# A nanobody against a TrmB family regulator

A tryptophan, the only one in the target sequence, lay in the largely helical site studied here. The target was a TrmB family transcriptional regulator from Thermoplasmata, possibly a single domain of it, and the binder was a nanobody. Every structure and effect described was computed, and none was measured.

Target sequence: MKYVPVEDDIKCSDIFHYLLDLNELDMKVYRHLSTDTKRADEIAEKIGKDRSTIHRSLQKLISCGLCKRERHLLDGGGHYYVYTAVPPEIVKKMVKSCIDSWYENMNDALKHFDDEFFSEK

Starting nanobody: QVQLQESGGGLVQPGGSLRLSCAASGRTFRIIAGSWFRQAPGKEREFVATAWGNGAFTFYADSVQGRFTVSRDNAKNTVYLQMNSLKPEDTAVYYCAIKNFTGGGLAKTYWGQGTQVTVSS

Modelled complex:
Amino acid sequence: MKYVPVEDDIKCSDIFHYLLDLNELDMKVYRHLSTDTKRADEIAEKIGKDRSTIHRSLQKLISCGLCKRERHLLDGGGHYYVYTAVPPEIVKKMVKSCIDSWYENMNDALKHFDDEFFSEK
Amino acid sequence: QVQLQESGGGLVQPGGSLRLSCAASGRTFRIIAGSWFRQAPGKEREFVATAWGNGAFTFYADSVQGRFTVSRDNAKNTVYLQMNSLKPEDTAVYYCAIKNFTGGGLAKTYWGQGTQVTVSS
């Protein structure tokens, strides 16, 4: 069966990989947050990876502005974290900024083209 | 290749201020994002702050929101972290992480070696 391309729904993953340095695991972790708030242990169980691996991926996603972490205090003095996807409007602005930076880097490379090719005299 | 030079760490009293700097050198392209992470002894590394684009988008960990300000000087390829109202809990090695494009157009993350911040009375 062929239908209108599912790939149109996936092409944002290429943007995340190329512009944000996110790998396949990072994207999988992010998708698990798109529907609801989760603890790292829940994500680790669903994906089948250890907690430290998921923690590193979550910290990466947080630094890219794709998710947020909330600290919840326990009555006994401990705490735990829950992770929530950042609203799509904010993510789109972040991605637009990355696209603009990519474009500026390409233009900057063109600016140096003359310096590299024609400055030998 | 991109080389990172971190500076500005040190010993400070509670309530004091420090400004961290992270200068990128080598092949100069525009920085996509400048981030700060920290790691206290015996703890996992945690996200502190990120500045995306020309600093238009900034994100902070809950623990530093309102006290820390991340910024960039694009002319100097430098990312800053202004740390005010410092607490003993802020004691950690602070790491700079810079995302930049490689020659292949892919984003890569470069890490500094870290600078110690100690807050004690």

Numbering is sequential along each chain and follows no antibody scheme. Initially, the nanobody's CDR3 lay against the target's tryptophan, W102, and its Y18–D21 segment. CDR2 covered target L20, C64, M94 and C98, while the framework met target H55, Q59, I62 and S63. In each round, a script made substitutions in the baseline, the best design so far.

## CDR2 and the neighboring loops

The first round introduced W52I in CDR2, a large predicted gain. The tryptophan had rested on target L20, C64 and C98, whereas the isoleucine touched C64 and M94, and binder N54 gained a backbone hydrogen bond to target S97. A smaller hydrophobic side chain probably let the loop settle closer to the helix. This variant became the baseline.

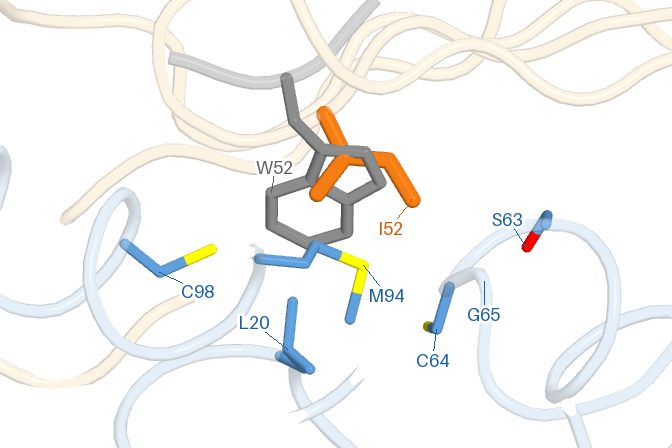
W52I beside target L20, C64, M94 and C98, with the old side chain gray, the new one orange and target residues blue. In every panel, a dashed line is a polar contact in that particular model; the text counts only contacts that most of the models share.

R30I in CDR1, paired with I52V, was computed to be unfavorable and was dropped. Binder R30 had lain against target S101 and E104 and formed a salt bridge with D108; isoleucine touched S101 and N105 but offered no charge. Valine kept the contacts with target C64 and M94. The lost salt bridge was a plausible cause, though the substitutions were not separated.

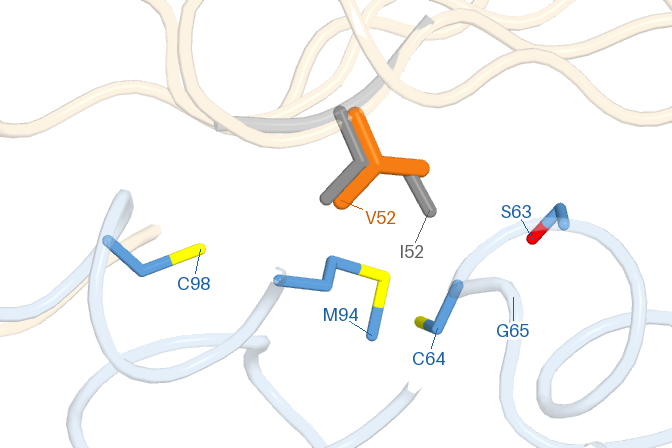
I52V near target C64, M94 and C98.

Combining G53F in CDR2 with F101H in CDR3 was predicted to be severely damaging. Binder G53 had just grazed target S97, C98 and S101, while binder F101 had covered target L19, S101, W102 and N105. The discarded variant could not be placed reliably on the target, so crowding at position 53 and a more polar ring at 101 both remained possible explanations.

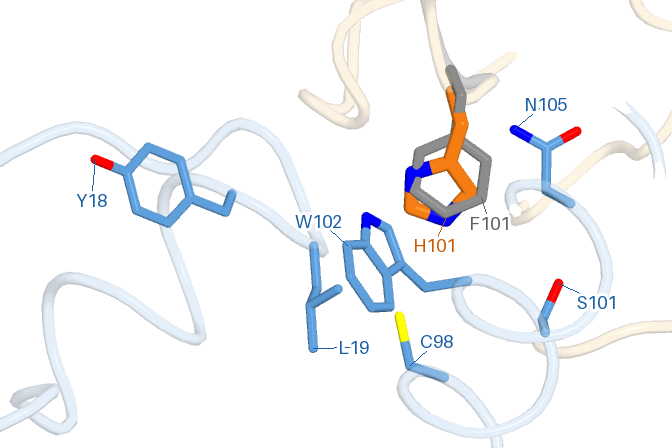
F101H near target L19, S101, W102 and N105.

## CDR3 and the target's Y18–D21 segment

With K99I, the nanobody was expected to be a much weaker binder, and the baseline stood. The lysine had contacted target L20 and C64 and donated a hydrogen bond to the L20 backbone. No dependable complex emerged for the variant. Isoleucine, shorter and without a donor group, presumably could not replace that combination of reach and polarity.

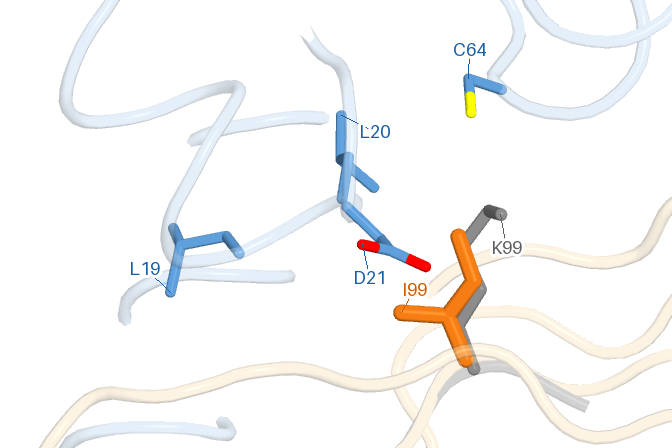
K99I, laid onto the earlier design's pose, near target L20 and C64.

A107R brought a large predicted loss and was set aside. The alanine had touched target L19 and formed a backbone-to-backbone hydrogen bond with Y18. Arginine instead bonded to the backbones of target H17 and Y18 and lay against Y18, L19 and D21. However, binder L106 lost target Y18 and binder E44 lost target H55, despite a new salt bridge between binder D62 and target R69. These distant changes suggested that the long side chain had shifted the whole nanobody.

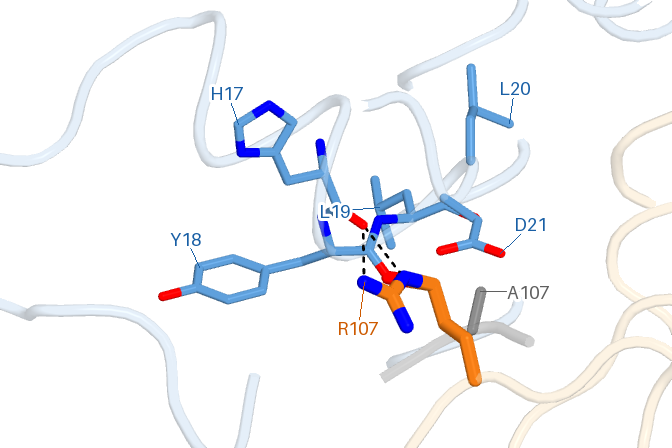
A107R beside target H17, Y18, L19 and D21.

The variant carrying I52P and G104R was predicted to bind far more weakly and was not kept. Binder I52 had sat on target C64 and M94, and G104 in CDR3 had only brushed target M1. The new binding arrangement was too uncertain to interpret. Either adding proline or removing glycine could have distorted a loop.

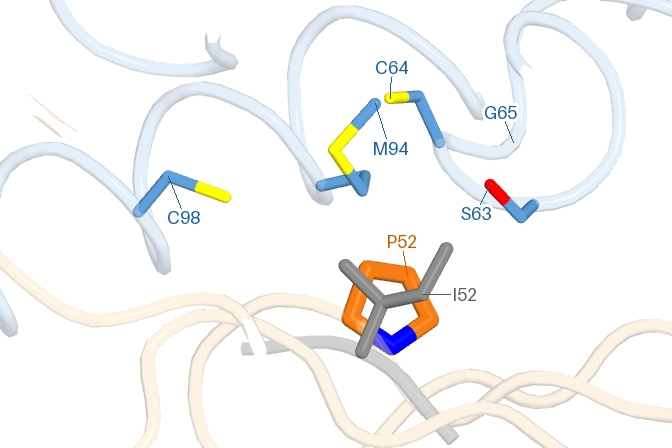
I52P near target C64 and M94.

L106P in CDR3 was computed to be favorable and entered the baseline. Proline rested on target Y18 as leucine had, but that tyrosine now also met binder F101 and formed a hydrogen bond with the backbone of binder G104. By restricting the backbone, proline may have held the loop in a shape suited to Y18.

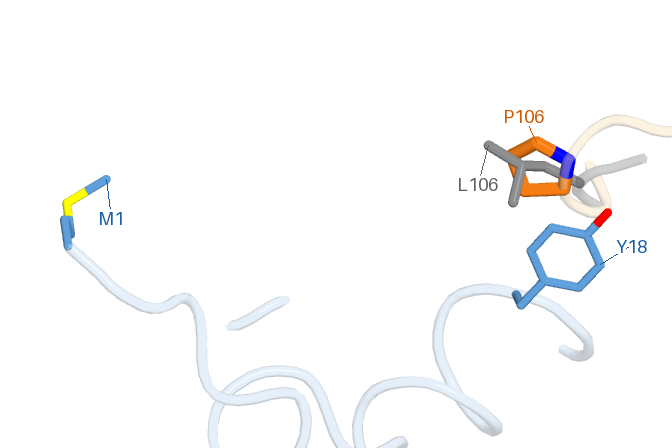
L106P near target M1 and Y18.

## The CDR2 tip and the helix bearing S97

Together, I32V in CDR1 and F57I in CDR2 were predicted to be tolerated, without an advantage, and were not adopted. Valine preserved the contact with target C98. Binder position 57 gave up target K93 and S97 but retained M94. Meanwhile, binder I52 reached target L20 and C98, and the backbone of binder G53 bonded to target S101, perhaps offsetting the lost ring.

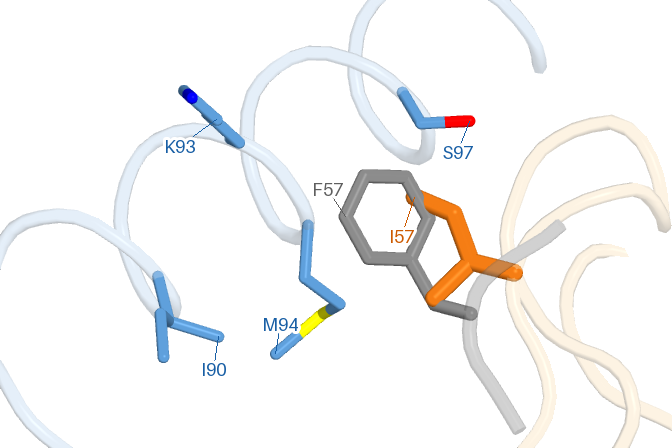
F57I near target K93, M94 and S97.

The next round paired G55D with F57I, and the result was expected to be a stronger binder. Binder G55 had made no lasting contact, whereas aspartate hydrogen-bonded to target S97 through both backbone and side chain, despite lying near the like-charged target D100. Binder I57 again kept only target M94, and I52 again reached L20 and C98. Binder R45 gained a backbone bond to target H55, while K99 lost target C64. The bonds to S97 offered a plausible explanation, but G55D was never tested alone. Both substitutions were carried forward.

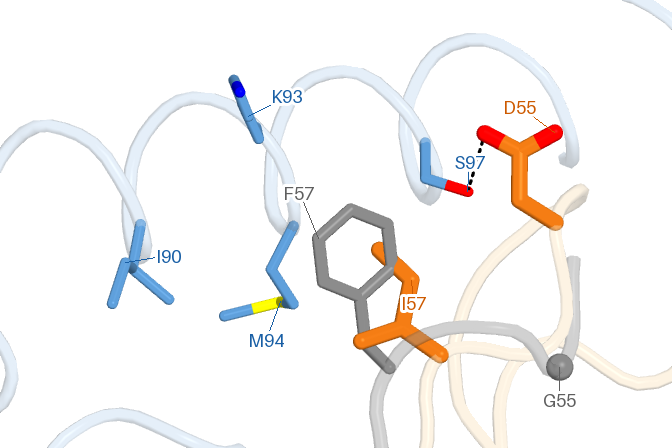
F57I and G55D near target K93, M94 and S97.

## The margins of the interface

K108R in CDR3 made essentially no predicted difference, so lysine stayed. Both side chains scarcely reached target D21, and exchanging one positive residue for another probably mattered little at such a peripheral position.

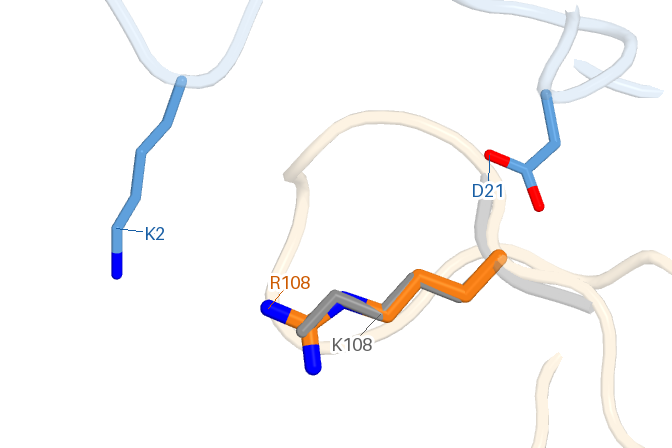
K108R near target K2 and D21.

G53D in CDR2 was computed to be strongly unfavorable and was rejected. Where glycine had skimmed target S97, C98 and S101, aspartate pressed on S97, and neighboring binder I52 lost target L20, C64 and C98. The added side chain appeared to lever the loop away from its hydrophobic contacts.

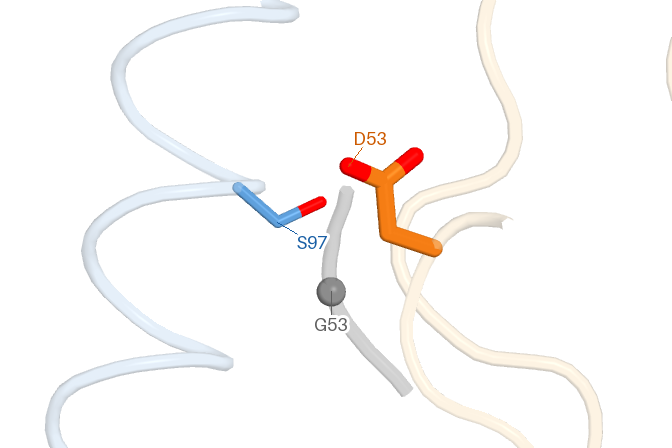
G53D near target S97, with the old binder laid onto the new pose.

For I31Q in CDR1, the predicted effect was neutral, and the baseline was retained. Neither residue did more than graze target S101, which may explain why polarity mattered little. Nearby contacts shifted without net effect: binder I32 gained target L19, while binder N54 lost its packing against target S101.

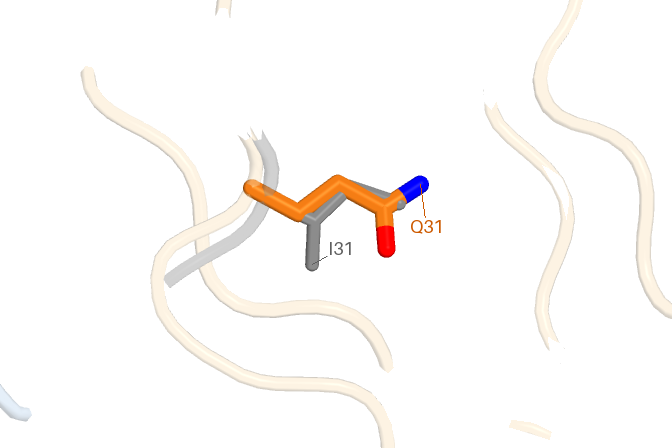
I31Q, with no target residue close enough to be drawn.

## Packing around the target's cysteines and tryptophan

Tested alone, I32V was predicted to be tolerated but no better, and was not kept. Valine touched target C98 just as isoleucine had, suggesting that the extra carbon was dispensable.

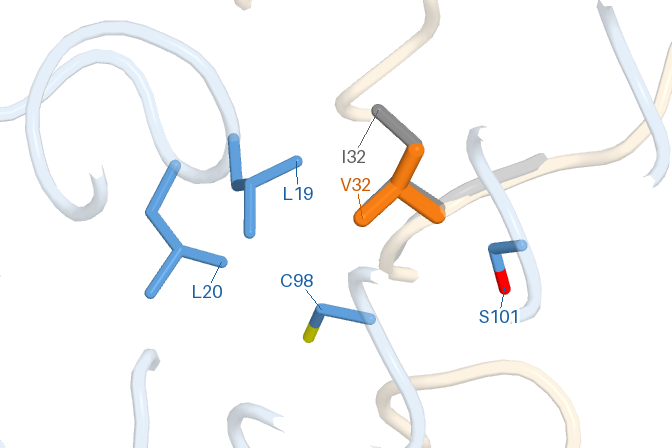
I32V near target L19, L20, C98 and S101.

T50G and F59I, both in CDR2, left predicted binding about level, and neither was adopted. Glycine gave up the threonine's hydrogen bond to the target S63 backbone. Isoleucine only skirted target I62–G65, where phenylalanine had rested on G65 and M94, and binder I52 lost target L20 and C98. A salt bridge from binder D62 to target R69 and a bond from binder K99 to the target L20 backbone may have compensated.

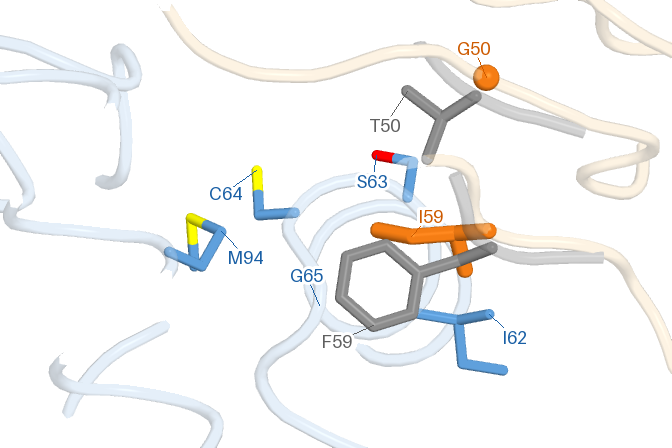
T50G and F59I near target I62, S63, C64, G65 and M94.

G53R was predicted to bind more weakly, so glycine remained. Unlike glycine, arginine lay firmly against target S97 and D100 and formed salt bridges with D100 and E104. Yet binder I52 lost target L20 and C64, and binder T50 lost its packing on S63. Side chains of either charge had now disturbed I52, which pointed to a lack of room at position 53.

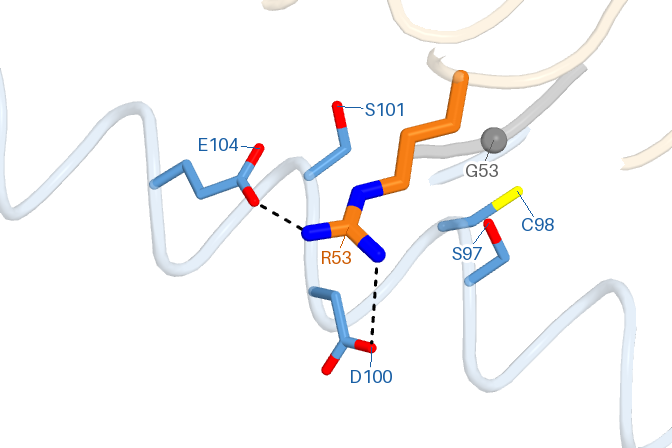
G53R near target S97, D100 and E104.

F101L in CDR3 was computed to be neutral and was not retained. Phenylalanine had covered target Y18, L19 and W102; leucine kept W102 and added N105, while binder I32 took up target L19. An aromatic ring therefore seemed unnecessary here.

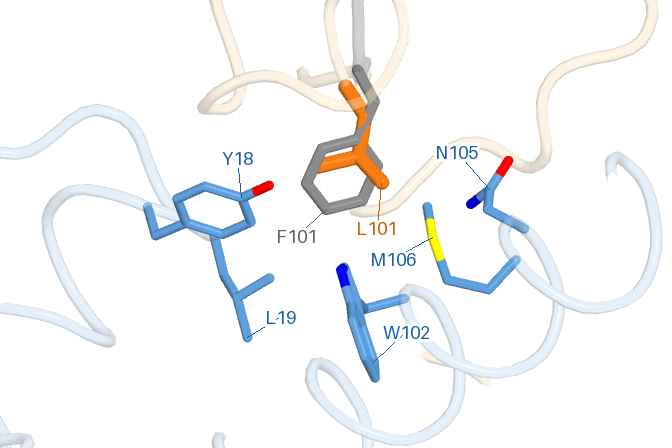
F101L near target Y18, L19, W102 and N105.

## What the predictions favored

The best design carried W52I, G55D, F57I and L106P. It was predicted to bind far more tightly than the starting nanobody, with a confidently modelled interface.

Final nanobody: QVQLQESGGGLVQPGGSLRLSCAASGRTFRIIAGSWFRQAPGKEREFVATAIGNDAITFYADSVQGRFTVSRDNAKNTVYLQMNSLKPEDTAVYYCAIKNFTGGGPAKTYWGQGTQVTVSS

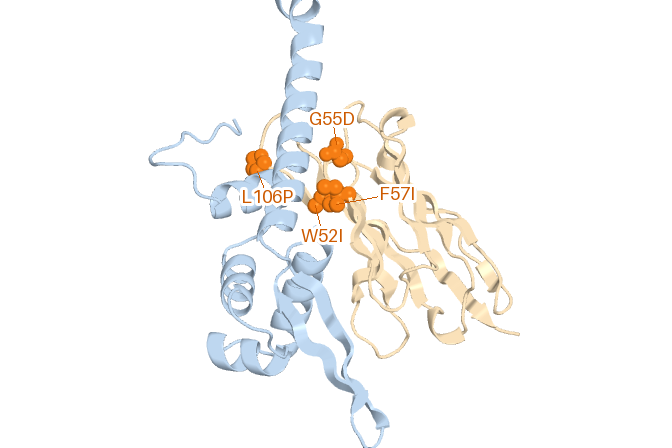
The final complex, with the target pale blue, the binder pale orange and side chains that differ from the start as orange spheres.

At the target's L20, C64, M94 and C98 patch, the predictions favored isoleucine over tryptophan at binder position 52, with glycine beside it at 53. Binder D55 and I57 were favored as a pair, supplying hydrogen bonds to target S97 and a hydrophobic contact with M94. Along target Y18–D21, the preferred binder residues were lysine at 99, proline at 106 and a small alanine at 107. Target W102 accepted either phenylalanine or leucine at binder position 101. Framework contacts, including binder F37 and F47 against target Q59, I62 and S63, completed the interface but were never varied.

Conservative changes at binder positions 32 and 108, and glutamine at 31, made little difference. The predictions argued against adding a side chain at 53, replacing K99 with isoleucine, or placing arginine at 107. New salt bridges did not rescue the variants at 53 and 107 that disrupted the existing fit.